# Mutating a minibinder against ribosomal-protein-alanine N-acetyltransferase

Target, a Terrabacteria group ribosomal-protein-alanine N-acetyltransferase: MSYKFEKMTQKEAEEIAYGWHYDGEYAFYNMEADKEDLAEFLDPQFRGETVFTALKEEAVAGFFSISRSDDGVCEIGLGMRPDLTGNGKGTDFLKDGLSFVINQFKPNKITLSVAAFNQRAIKVYMKNGFTAIDKFMQDTNGGTYEFLRMEYNVE

Starting minibinder: MEMFDRMTPHDQRLMLRVLRRGRELRDNGGTEEEFERVAILLKVLERFYLRDNEGPNGYFRPLNYI

Predicted starting complex, target first:
Amino acid sequence: MSYKFEKMTQKEAEEIAYGWHYDGEYAFYNMEADKEDLAEFLDPQFRGETVFTALKEEAVAGFFSISRSDDGVCEIGLGMRPDLTGNGKGTDFLKDGLSFVINQFKPNKITLSVAAFNQRAIKVYMKNGFTAIDKFMQDTNGGTYEFLRMEYNVE
Amino acid sequence: MEMFDRMTPHDQRLMLRVLRRGRELRDNGGTEEEFERVAILLKVLERFYLRDNEGPNGYFRPLNYI
């Protein structure tokens, strides 16, 4: 694995929340784009022990958020540092993150939800074993957006 | 009140802390930003409640960008 995962520190959370800005339509993913997401991410008690920083060569490269349920399902969120996105690095980042989640939490299934417009990310997820299972509408960023729920079955 | 009683014990503790913070700001003064953060965190807890008690129709924020 080229990425190392550690529990996110407050300093790292603040760097990501205020410093990471994505281009064009991907500004949707700026943490500052939704006040509720920003407040949740910045509060250490709300963030708890569910968010992990991904380091590459000791530099912050991305993060994974893991929500566990009693039925052996882990729902994940993830993101890469803006300058690393769109450069073919998503597959290795995803593979390393999935290995981390599987080893740490031993789930039987991993799910995620991705904005329907983000076809680049959906393509990476499909290529790496995720399949679409549902669509839903969710309020975020002051609007209502379509999301695709995807799952990965752990062997 | 009904919402609070149906929240997980963990989320109940978070809600009590947020409400306590709100009372401290009311009694001792606070900035507009501090009051706004309290209000926003209460909305986040409502989303947790909806997710936990309304299943797939609840709200959550997916963080999915590669």

All structures, and all gains and losses in binding, were computed rather than measured.

1. R47V/P62G/L63I was predicted to diminish binding greatly. In the starting binder, R47 formed salt bridges with target E36, D37 and E40, P62 lay against target S113 and F147, and L63 against target M31, F63 and G77. The candidate could not be placed reliably, and lost charge, a looser loop or altered packing could each have contributed.

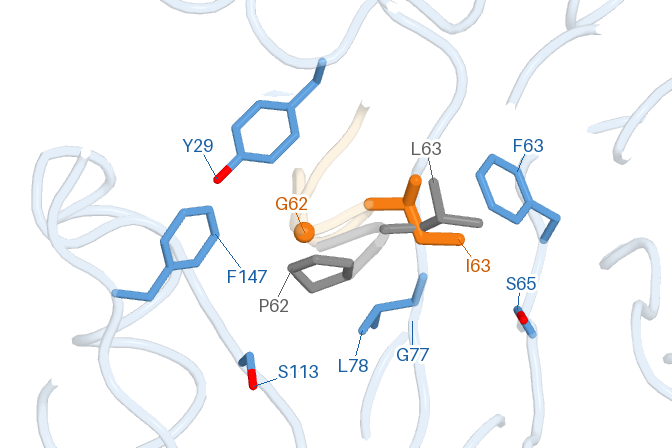
L63I and P62G near target F63, G77, S113 and F147, with old side chains in gray, new ones in orange and target residues in blue. The close-ups each come from a single predicted structure, whose polar contacts are dashed; only those that persist from model to model count as bonds in the text.

2. R47T/I66T was computed to be highly unfavorable. Besides removing the charge of R47, it put a smaller, polar residue at the binder's C-terminus, where I66 had nestled among target L78, M80, V124 and Y125. No dependable complex emerged, and either loss could have been responsible.

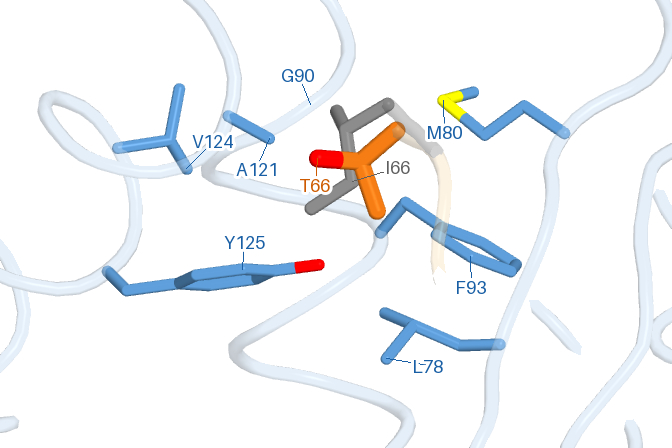
I66T among target L78, M80, V124 and Y125.

3. For L41Y, the predicted effect was positive. Tyrosine retained leucine's packing against target A39 and F46 and added a hydrogen bond to target D43. Its hydroxyl-bearing ring probably suited this border between nonpolar and acidic surface. The candidate became the best design so far.

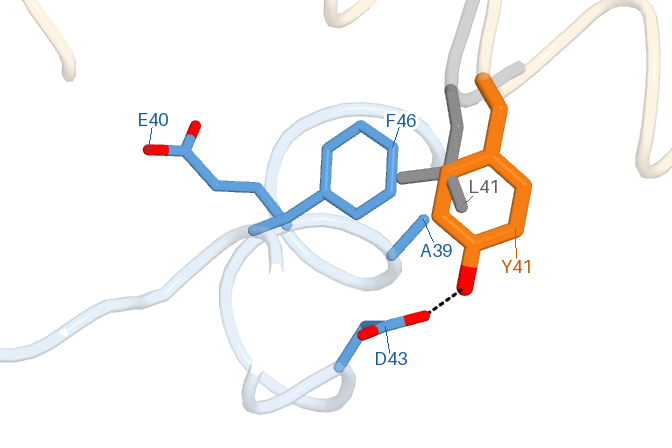
L41Y beside target A39, D43 and F46.

4. F48R/F60R was predicted to strengthen binding, and both mutations were carried forward. Each arginine preserved the packing of the phenylalanine it replaced, R48 against target E40 and F46, and R60 against target E75, S113 and F136. R48 added a salt bridge to E40 and a hydrogen bond to the F46 backbone, while R60 paired with E75. Long side chains with positive tips seemed to fit these acidic sites, though their shares of the gain were not separated.

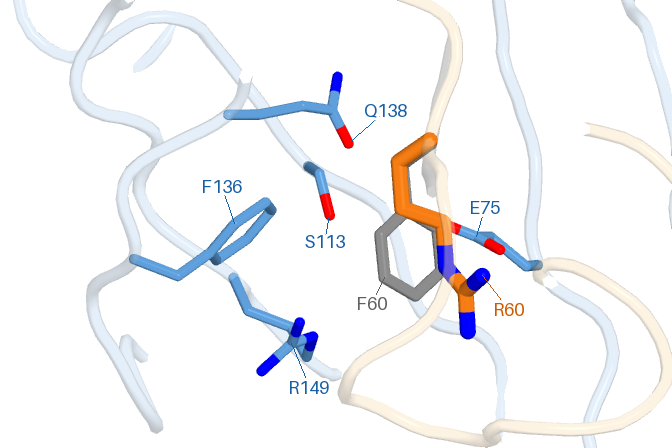
F60R near target E75, S113, F136 and Q138.

5. R51W/R60D/R61Y was predicted to weaken binding sharply. Binder R51 and R61 had both formed salt bridges with target E40. W51 found no lasting partner, while Y61 settled against target M31, F41, V51, F63 and S65. D60 gave up the pairing with target E75 and only grazed target D37. Removing so much positive charge beside an acidic surface was a plausible cause.

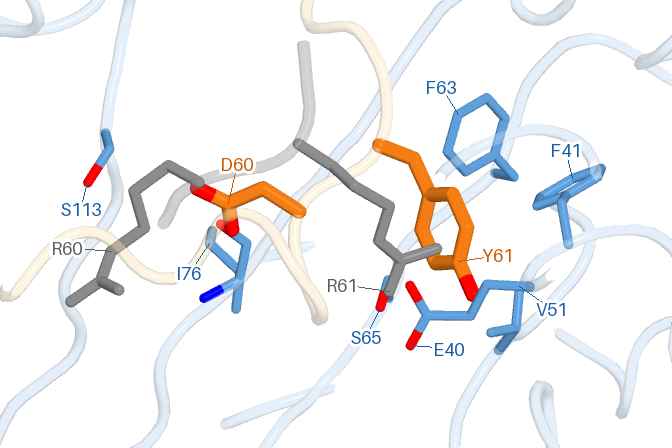
R61Y and R60D near target E40, F41, F63 and S65, with the old binder laid onto the new pose.

6. L45F was computed to be unfavorable. Either side chain rested on target F46, so the ring brought no new partner. Meanwhile binder R48 lost its packing against target E40 and F46, and binder R51 lost its salt bridge to E40. The extra bulk may have disturbed these neighbors on the helix.

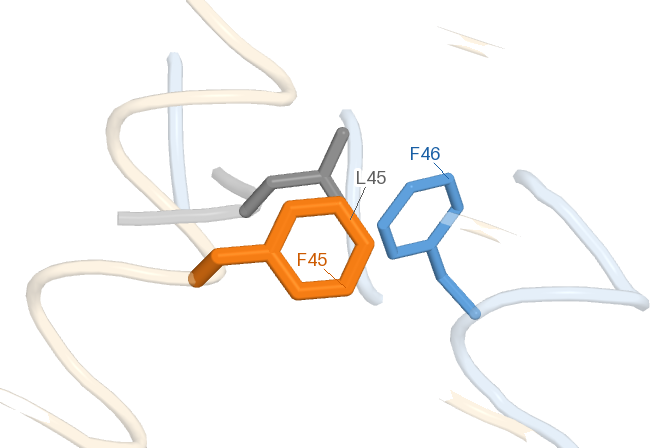
L45F beside target F46.

7. E36K left predicted binding essentially unchanged and was not adopted. Binder E36 had formed a salt bridge with target K35, whereas lysine made no persistent contact. That ion pair apparently contributed little.

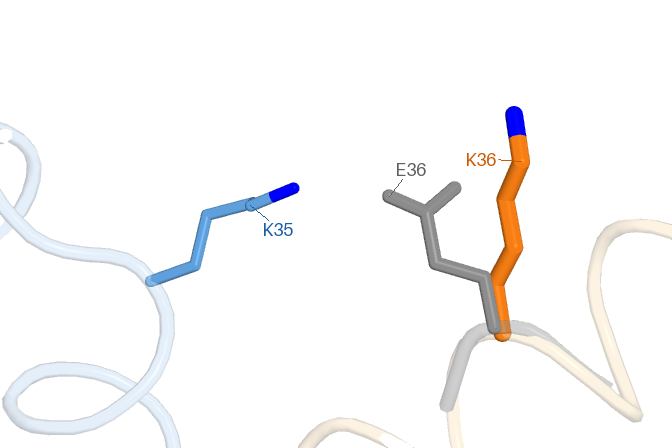
E36K near target K35.

8. H10L/R61Y/L63W was predicted to boost binding and became the best design so far. L10 lost histidine's hydrogen bond to the backbone of target Q45, and Y61 replaced a salt bridge to target E40 with a hydrogen bond and packing. Leucine 63 had touched target M31, F63 and G77; tryptophan kept M31 and F63, reached D37, F41 and S65, and made a backbone hydrogen bond with target L78. Better filling of this partly aromatic site may have helped, but no mutation was isolated. The result did show that R61Y, also present in candidate 5, could be accommodated.

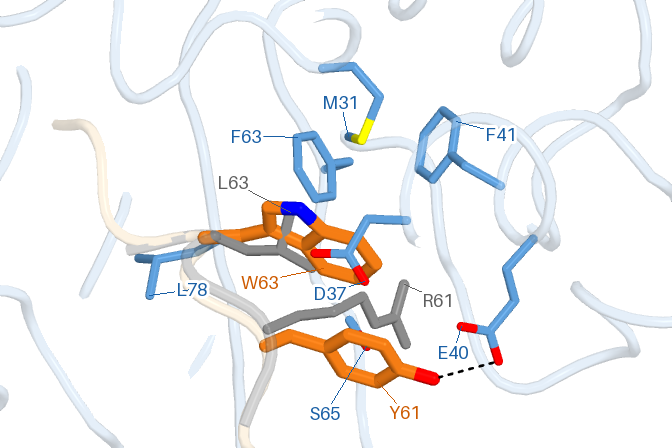
L63W and R61Y near target M31, D37, E40, F41 and F63.

9. For L10Y/I40R, the predicted effect was strongly negative. Binder L10 had only brushed target Q45, while I40 had packed against target K35 and E36. Arginine might have been repelled by K35, but without a trustworthy model of the complex the cause remained uncertain.

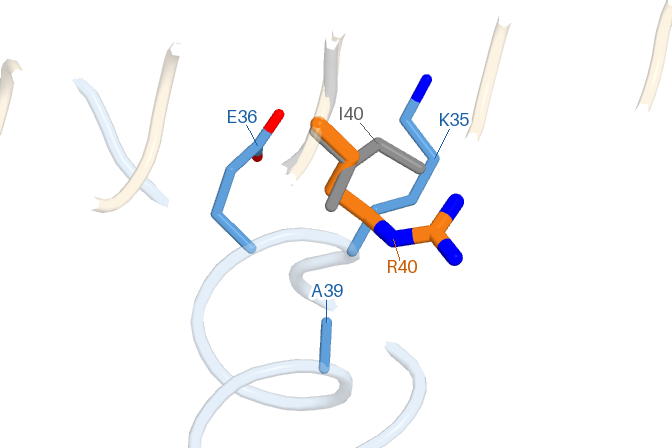
I40R near target K35, E36 and A39, with the variant laid onto the earlier design's pose.

10. R17S/V44Y/Y59N was predicted to weaken binding severely. Binder R17 had paired with target D43 and hydrogen-bonded to Q45, and Y59 had hydrogen-bonded to target D37 and T140. V44 had sat among target E36, E40 and F46, where tyrosine may have been too large. The candidate had no convincing bound arrangement in which to check this.

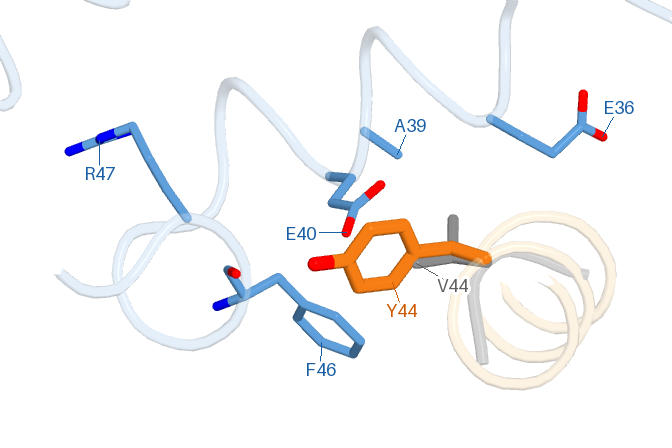
V44Y near target E36, E40 and F46, with the variant laid onto the earlier design's pose.

11. K43T/L45M/R47M was computed to be very unfavorable. T43 still touched target E36, and M45 still touched target F46. M47 also packed against E36, but could not reproduce arginine's salt bridges to target D34, E36 and D37. Every replacement of R47 had accompanied a large predicted loss, suggesting that its charge mattered, although it was never mutated alone.

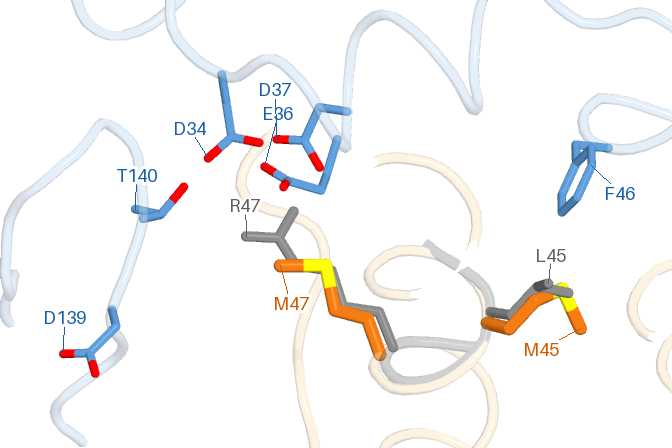
R47M and L45M near target D34, E36, D37 and F46.

12. G22A/T31S/N57D/Y65N was predicted to strengthen binding, and all four mutations were kept. Binder positions 22, 31 and 57 made no sustained target contact before or after. Y65 had packed against target Y22, Y26, Y29, T85 and R120; the smaller N65 retained Y29 and hydrogen-bonded to target N118 and R120. Binder Y61 moved from target E40 toward S65, S67 and E75. The loop may have seated better, or alanine may have steadied the binder's second helix, but the contacts alone did not explain the gain.

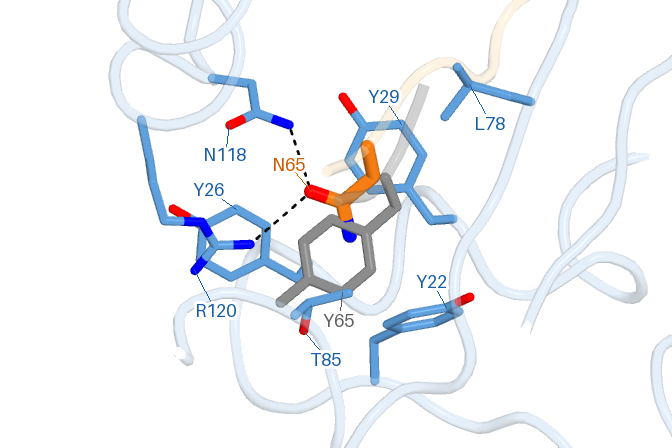
Y65N near target Y22, Y26, Y29, N118 and R120.

13. L14M/R48Q was predicted to diminish binding. Methionine kept leucine's contacts with target Q45 and F46. Glutamine still touched F46, but offered target E40 only a neutral hydrogen bond in place of arginine's salt bridge, and no longer bonded to the F46 backbone. Position 48 thus seemed the likelier source of the loss.

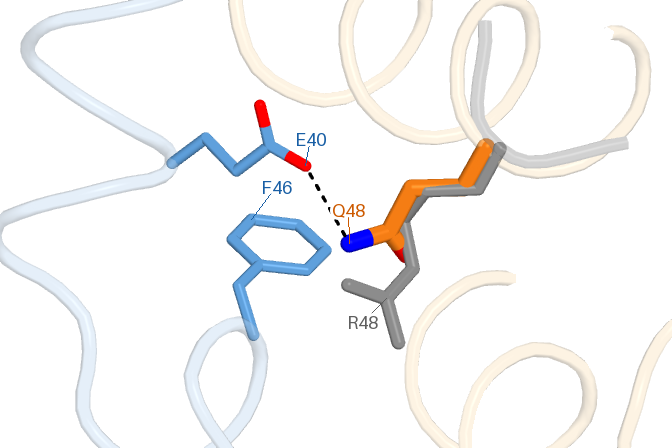
R48Q beside target E40 and F46.

14. The predicted effect of Y41M/R60W was markedly negative. M41 held on to target F46 but lost A39 and the hydrogen bond to D43. W60 preserved packing against target E75 and F136 but lacked the salt bridge to E75. At both positions, nonpolar contact apparently could not stand in for a polar link to an acid, though neither mutation was tested separately.

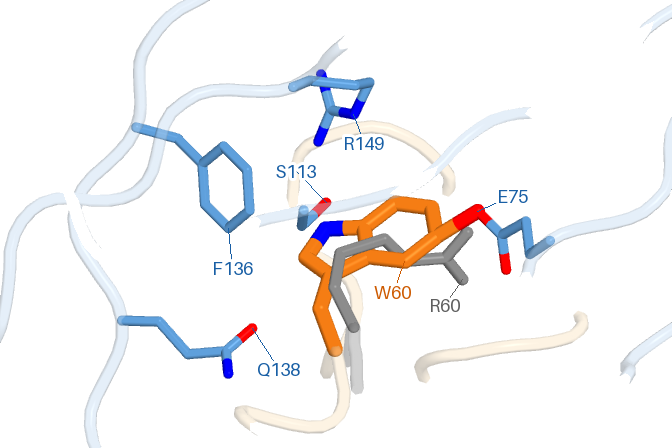
R60W near target E75, F136 and Q138.

15. R48H was predicted to weaken binding greatly. Histidine touched and hydrogen-bonded to target E40, but the salt bridge and its contact with target F46 were gone. Binder Y61 also lost its hold on target S67 and E75. Shorter and usually neutral, histidine presumably could not span E40 and F46 while supplying charge, in agreement with the results for phenylalanine and glutamine here.

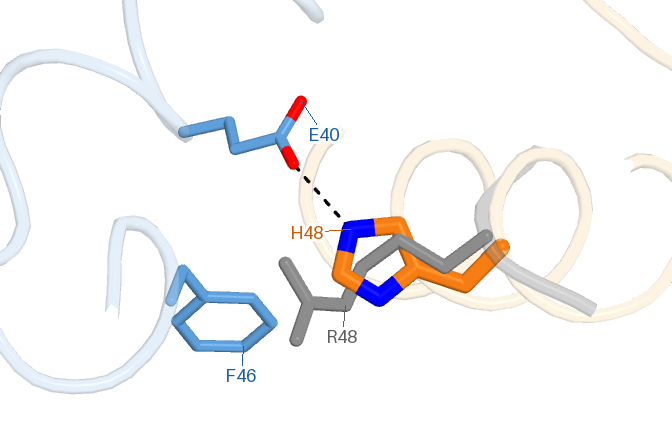
R48H beside target E40 and F46.

16. L14F/R51N was computed to be strongly unfavorable. F14 touched target Q45 and F46 as leucine had, but nearby binder R17 lost its links to target D43 and Q45. R51 had by then been paired with target E75, whereas N51 made no stable contact. Crowding by the ring and loss of charge were both possible causes.

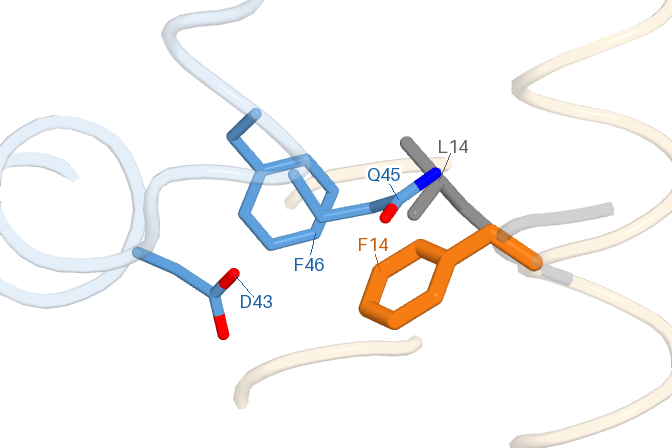
L14F near target D43, Q45 and F46.

The best design overall was candidate 12, which carried H10L/G22A/T31S/L41Y/F48R/N57D/F60R/R61Y/L63W/Y65N. It was predicted to bind far better than the starting design, with a confidently modelled interface.

Final sequence: MEMFDRMTPLDQRLMLRVLRRARELRDNGGSEEEFERVAIYLKVLERRYLRDNEGPDGYRYPWNNI

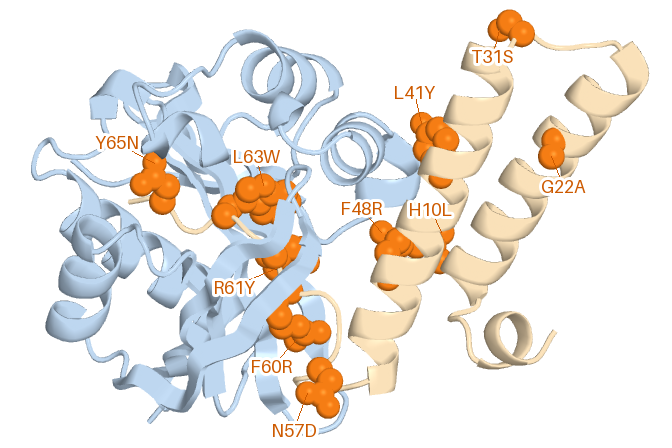
The whole final complex, with the target in pale blue, the binder in pale orange and side chains that differ from the start as orange spheres.

The predictions favored positive charge facing the target's acids: binder R47 at target D34, E36 and D37, R48 at E40, R51 and R60 at E75, and R17 at D43. The evidence was clearest for R48, since most of the others were changed only in combination. Around target F46, they favored moderately sized aliphatic residues at binder positions 14, 44 and 45, with Y41 extending a hydroxyl to target D43.

In the binder's C-terminal loop, the favored design had Y59 hydrogen-bonded to target D37 and T140, Y61 against target S65 and S67, P62 against target F147, and a large aromatic, W63, against target M31 and F63. Small polar residues followed, N64 bonding to the target backbone around L78 and N65 to target N118 and R120, and the hydrophobic I66 sat among target M80, F93, L94 and V124. Binder position 36 tolerated a charge reversal. The predictions argued against neutralizing or reversing the arginines that faced acids, removing the hydroxyl at position 41, and adding aromatic bulk at positions 14, 44 or 45.